# A nanobody against a HEAT-repeat protein from Desulfovibrionaceae

A phenylalanine near the end of a helix marks this site on the PBS lyase HEAT domain protein repeat-containing protein from Desulfovibrionaceae. The starting nanobody meets its ring with both CDR2 and CDR3.

Target sequence: MARFRELKAGLVQALTSDDWSKQVESLAGERPGDLIGPLFQMLLHRDDLVRWRAVEAFGLIVSSLARRDMEAARVVMRQMMWRLNEESGNIGWGVAEAMGAILAGHEGLAREYHSILVSYVREAGGDICHGNYLDNAALRRGVLWGLGRLAQTRPELARKALPDLLLVLDPARGVEGKTAAEAVECHDAVARGLACWVLGLLAEFGGSLGPDVRNAVTAQMEDQTGLELFQDGRLIRTTVGDLSREALKRLA

Starting nanobody: EVQLVESGGGLVQAGDSLRLSCTASGRTSSIKGTAWFRQAPGKEREFVSVIIPKIRFTDYADSVRGRFSISADSAKNTVYLQMNSLKPEDTAVYYCAVNEKVRMPYIRKPEGYDHWGQGTQVTVSS

The predicted pose of the binder on its target:
Amino acid sequence: MARFRELKAGLVQALTSDDWSKQVESLAGERPGDLIGPLFQMLLHRDDLVRWRAVEAFGLIVSSLARRDMEAARVVMRQMMWRLNEESGNIGWGVAEAMGAILAGHEGLAREYHSILVSYVREAGGDICHGNYLDNAALRRGVLWGLGRLAQTRPELARKALPDLLLVLDPARGVEGKTAAEAVECHDAVARGLACWVLGLLAEFGGSLGPDVRNAVTAQMEDQTGLELFQDGRLIRTTVGDLSREALKRLA
Amino acid sequence: EVQLVESGGGLVQAGDSLRLSCTASGRTSSIKGTAWFRQAPGKEREFVSVIIPKIRFTDYADSVRGRFSISADSAKNTVYLQMNSLKPEDTAVYYCAVNEKVRMPYIRKPEGYDHWGQGTQVTVSS
């Protein structure tokens, strides 16, 4: 109780500072396992920047944990998977993003869990109904962000999602035979913007993706749908079209 | 143009520590990642460590992991390599290198880097 409260206060102080990532790295160097509980609470913080910094802090802290005790890090991964499979969806916010940050920070965990991360956005055929595909659009957006984060450091693993990213950009696919609500979930403009962003990162950090990817991204250039994107330690306001154009620069 | 100057090398005994510095000048805003390589007599240049601050990425060769630490001070355009628990096998000329575009498949390879320093000698005696 006093120790948990003390650790949480230290973590909040670190996440609100100008040099937050260095302070988080310092905390992770001592007893990273003790920070996991407080970190999950920071995903529920009222300040959006603190929540996103907590997502990145999971990457730093769980990587440190894995270097000392790989099984303890696997327990954290299983907790995240459990939260994403919870039908209420309320405890899953920030979790897919944190998984992506963890995999971006640690090669062993990335190799073990990247297929699971991809499976959360992998559709089956023309209809939606398959094992791990997340029904909640907001959680799927988190997976796309996590794949982008993974693409920055392990593009060969994030590339496994390439077919799925292209399907996100194809709004005609997967809608026939569905209710209006199911059709709306298949047509997520914010997800298309995030898919463009991920494809751009795959090209930037991993190399050329080819003309079919460029064509799919180009089709999004005029979409004015707005979104917020956490990138380079900051929340930026942008549009699907802006992300498409930025991705095209990276694909060139 | 980007120019790199290494400093901090020297002669030390096994078990000692040294801190190398790589200071960049010129068009430093184009730098994305900074790595250290080393070359011992009669051997090929080998990867030591890399830092890419924008994406909070660091990596180390297995032979130095846990003993060496890489860090950056963006205000000074300087990257540091803290080398602890030095061994005679660490004796080499240490080079810093930078890239202006990060390609992760090449991050541990000399081909992944655009500009190189002249090197600083580190000698670790028994």

Numbering runs sequentially along each chain, without an antibody scheme. Structures and binding changes alike come from a computed assessment of each variant's interface, not from measurement. Each candidate is built on the working design, the best so far, and its replacements carry forward only if it ranks higher.

## Contacts with target D232 and T153

Relative to the starting design, K54F is predicted to bind far worse. In CDR2, K54 forms a salt bridge with target D232, which phenylalanine cannot do. The variant has no reliable placement on the target, so what the ring touches is unknown.

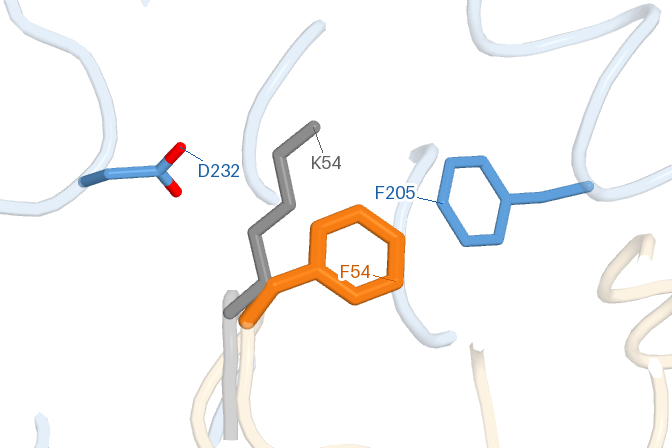
K54F near target F205 and D232, with the old side chain gray, the new one orange and target residues blue. Here and below, any dashes link polar atoms that lie close in one sampled model; the discussion ignores those that don't recur across predictions.

The M104V variant is modelled to engage the target much less strongly. M104, in CDR3, lies against target T153, P155 and F205 and shares a backbone hydrogen bond with F205. Short, branched valine may lack the reach to span that surface, though its own contacts are unresolved.

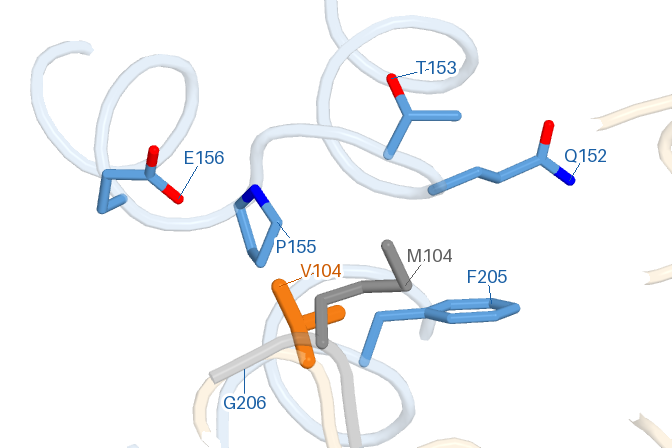
M104V laid onto the earlier pose, near target T153, P155 and F205.

Taken alone, F57G may well bind far less tightly, by prediction. The CDR2 ring rests on target T153. Glycine removes that cover and makes the backbone more flexible, and either could explain why no dependable complex emerges.

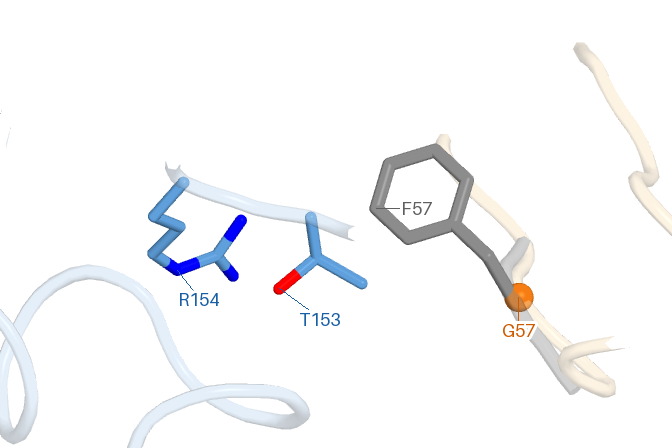
F57G laid onto the earlier pose, near target T153 and R154.

## The target's W20 and E56 patch and the T153 face

With R56G+R103T in place, the binder is expected to fall far short of the working design. R56, in CDR2, leans on target W20 and pairs with target E56, while sitting near the like charge of target R149. R103, in CDR3, only brushes F205. Glycine gives up the more substantial contacts, but the model cannot place the variant and the two effects are inseparable.

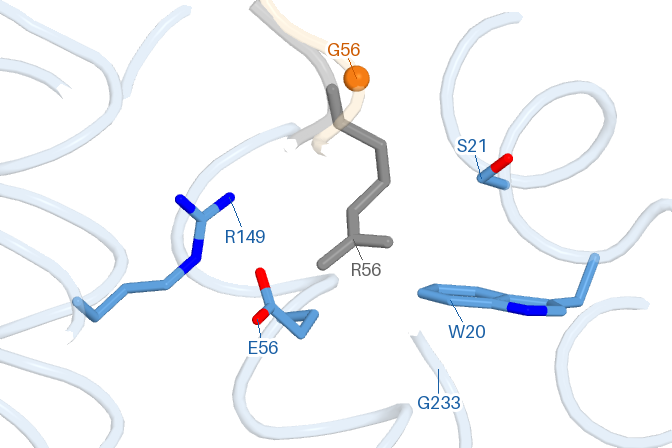
R56G laid onto the earlier pose, near target W20, E56 and R149.

With F57H+M104Y, predicted association deteriorates sharply. Both original side chains cover target T153. Histidine is more polar than phenylalanine, and tyrosine is stiffer and wider than methionine, so either might fit poorly. The new arrangement is too uncertain to say.

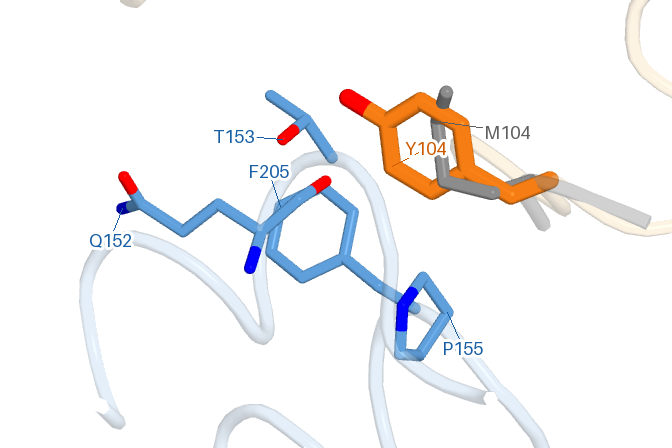
M104Y laid onto the earlier pose, near target T153, P155 and F205.

Against the working design, R56V greatly lowers predicted affinity. Valine loses the salt bridge to target E56 and may be too short to make useful contact in its place. No trustworthy pose results.

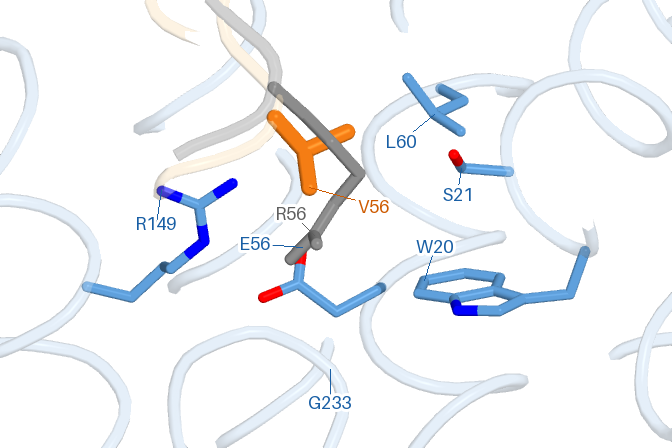
R56V near target W20, E56 and L60.

R56F+M104Y probably binds far worse, according to the model. Rigid rings replace flexible chains at both the target's E56 patch and its P155 surface, and docking becomes uncertain. Both candidates containing M104Y fare badly, but neither isolates it.

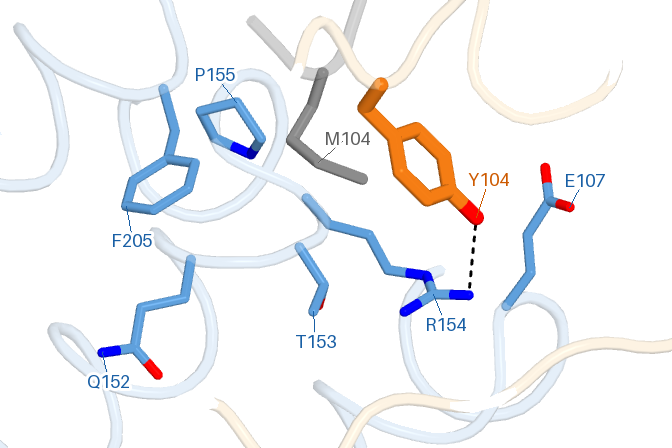
M104Y near target T153, P155 and F205.

## The surface around target R149

The I55A+P105T variant is computed to engage the target much more weakly. I55, in CDR2, nestles against target Q152 and F205, and its backbone hydrogen-bonds to R149. P105, in CDR3, just grazes F205 and G206. Alanine removes nonpolar bulk and threonine may loosen CDR3, either of which could account for the unsettled pose.

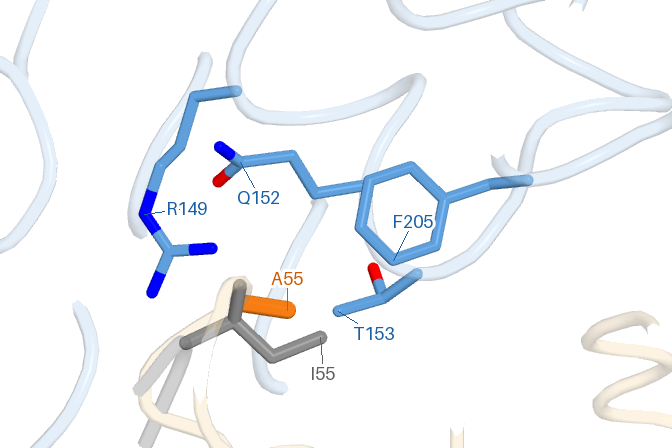
I55A near target R149, Q152 and F205.

R56N+R103K may well bind far less tightly, the prediction suggests. Lysine keeps the charge at 103, whereas asparagine is shorter than arginine and cannot form a salt bridge with target E56. That makes N56 the likelier cause, although there are no credible new contacts to confirm it.

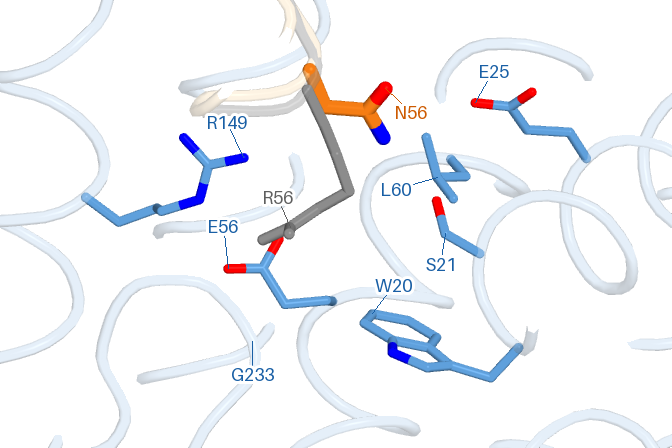
R56N near target W20, E56 and R149.

With I55V+F57T in place, the modelled binder underperforms the working design by a wide margin. Both replacements shrink side chains, one against target Q152 and F205 and the other against T153. Reduced coverage is a plausible reason, but the variant's position is undetermined.

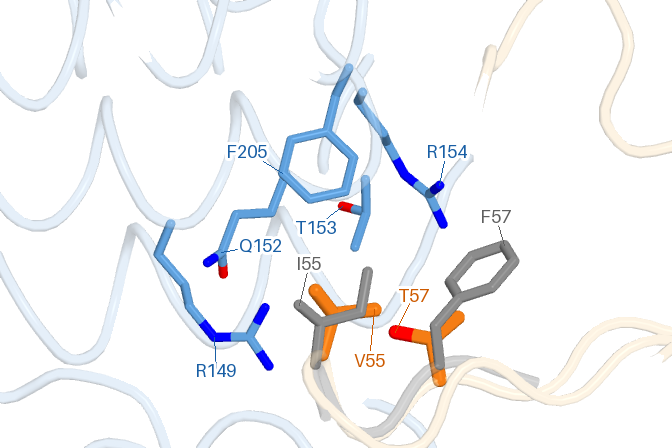
I55V+F57T laid onto the earlier pose, near target Q152, T153 and F205.

With R56A, computed association falls steeply and no convincing pose remains. Alanine removes the like-charge encounter with target R149, but also the side chain that reaches W20 and E56. Relieving that repulsion is apparently not enough.

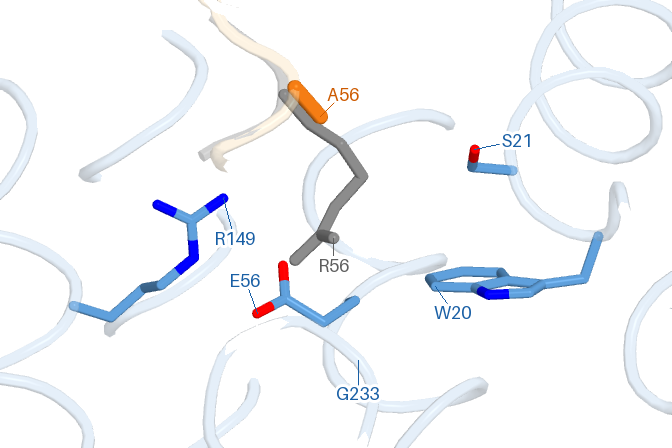
R56A laid onto the earlier pose, near target W20, E56 and R149.

## Target F205 and the neighbouring helices

With the working design as baseline, V102M sharply lowers predicted affinity. V102, in CDR3, sits against target F205. Methionine is also nonpolar, so its extra length or lack of branching may be the problem, though the model offers no firm geometry.

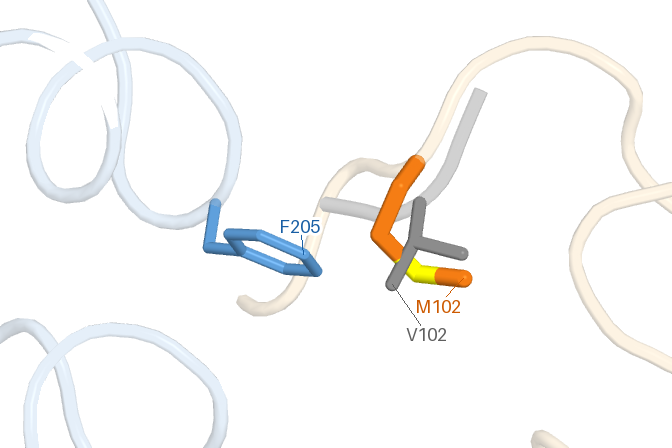
V102M laid onto the earlier pose, near target F205.

R56K is predicted to bind far worse than the working design. Lysine could still pair with target E56, yet the binder finds no reliable seat. Charge alone seems insufficient, and arginine's flat end group may suit W20 better.

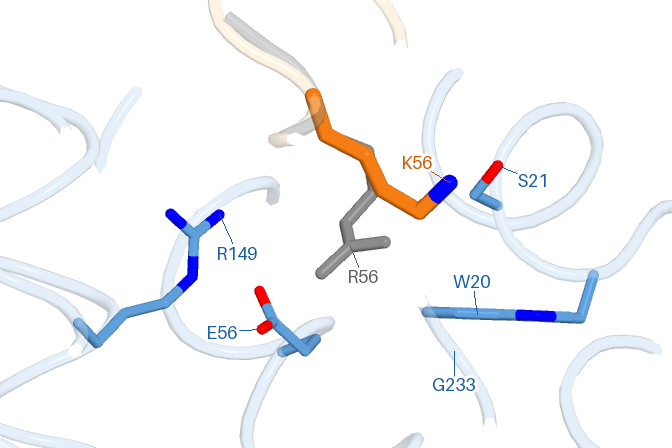
R56K near target W20, E56 and R149.

The I55Y+R56W variant engages the target much less strongly in the prediction. Large rings take over adjacent CDR2 positions, one facing target Q152 and F205, the other W20 and E56. Crowding is possible, but the pose is too doubtful to show it.

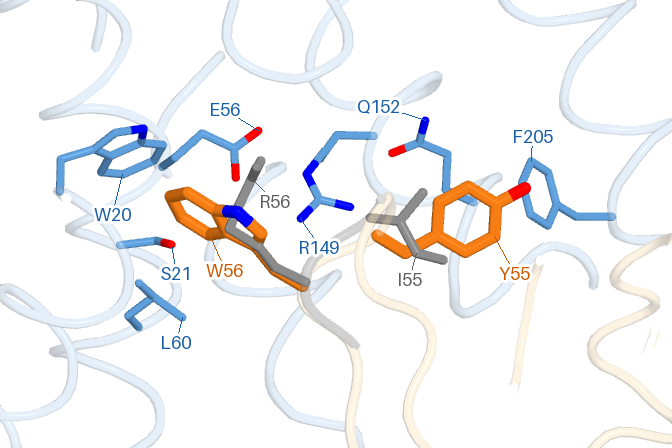
I55Y+R56W laid onto the earlier pose, near target W20, E56, Q152 and F205.

K54Y+R103L is predicted to bind more tightly, and becomes the working design. Y54 trades the salt bridge with target D232 for contact with F205, a natural partner for an aromatic ring. L103 lightly skims target A203 through G207, where arginine brushed only F205. Since K54F fares so poorly, the tyrosine hydroxyl, the leucine or their combination may matter, and neither replacement can take sole credit.

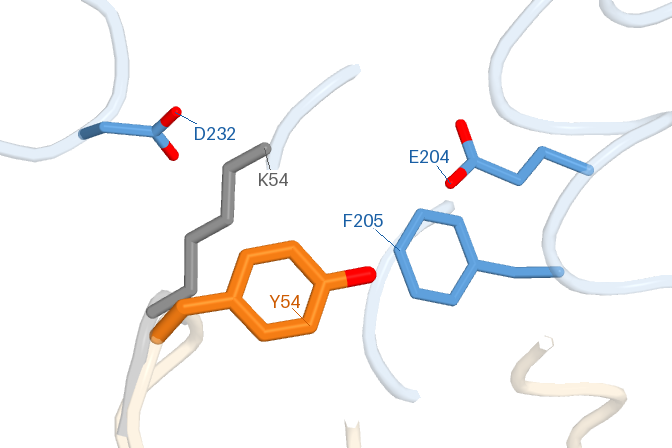
K54Y near target E204, F205 and D232.

With R56L added, the binder is expected to outbind the working design, and this replacement also carries forward. In the K54Y+R103L design, R56 still pairs with target E56 and sits near R149, but no longer rests on W20. Leucine gives up the salt bridge, removes the like-charge encounter and settles against target E56 and L60. Nonpolar contact plausibly compensates for the lost pairing. The other replacements at 56 were all made on the starting design, so this gain may depend on Y54 and L103 as well as on leucine's shape.

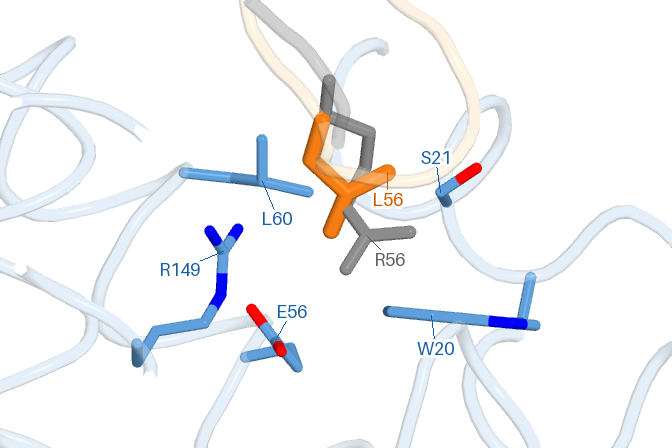
R56L near target E56, L60 and R149.

With I55D, predicted association deteriorates greatly, and the replacement is dropped. The binder adopts a different pose. Position 55 loses target Q152, F205 and the backbone hydrogen bond to R149, and only grazes L44 and N90. A carboxylate is probably costly to bury against F205, even with positive R149 nearby.

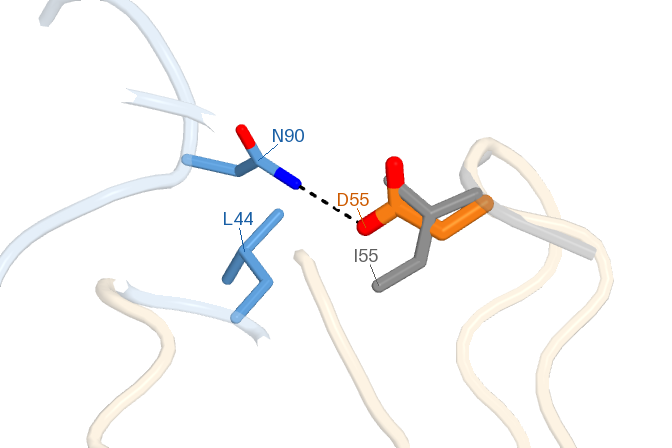
I55D near target L44 and N90, with the old binder laid onto the new pose.

## The interface as a whole

The best design is K54Y+R56L+R103L. It is predicted to bind far better than the start, with moderate confidence in its interface.

Final nanobody: EVQLVESGGGLVQAGDSLRLSCTASGRTSSIKGTAWFRQAPGKEREFVSVIIPYILFTDYADSVRGRFSISADSAKNTVYLQMNSLKPEDTAVYYCAVNEKVLMPYIRKPEGYDHWGQGTQVTVSS

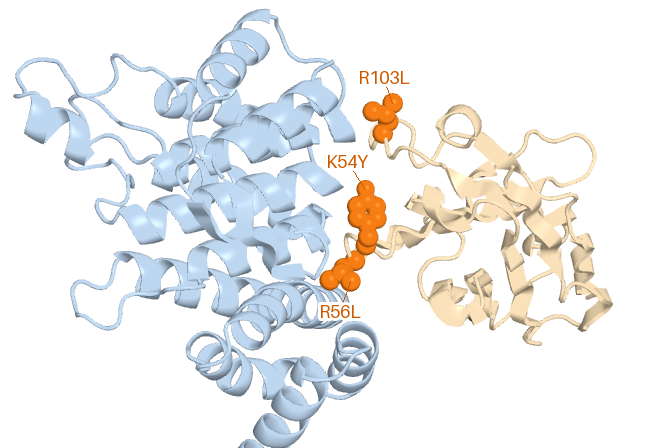
The final complex, with the target pale blue, the binder pale orange and side chains that differ from the start as orange spheres.

The predictions favor surrounding target F205 with nonpolar and aromatic side chains. Binder Y54, I55, V102 and M104 all touch it, and Y54 also lies against D232 in the final model. M104 extends to target T153 and P155, and F57 covers T153. Backbone hydrogen bonds join binder I55 to target R149, M104 to F205, and framework A72 to K22.

Against target E56 and L60, the predictions favor leucine at binder 56, in the company of tyrosine at 54 and leucine at 103. Neither starting salt bridge is needed in that combination, although each single replacement that removes one from the starting design fares badly.

Positions 55, 57, 102 and 104 are best left as branched isoleucine, aromatic phenylalanine, compact valine and long, flexible methionine. The predictions argue against a negative charge at 55, stripping the ring from 57, lengthening 102 or shortening 104.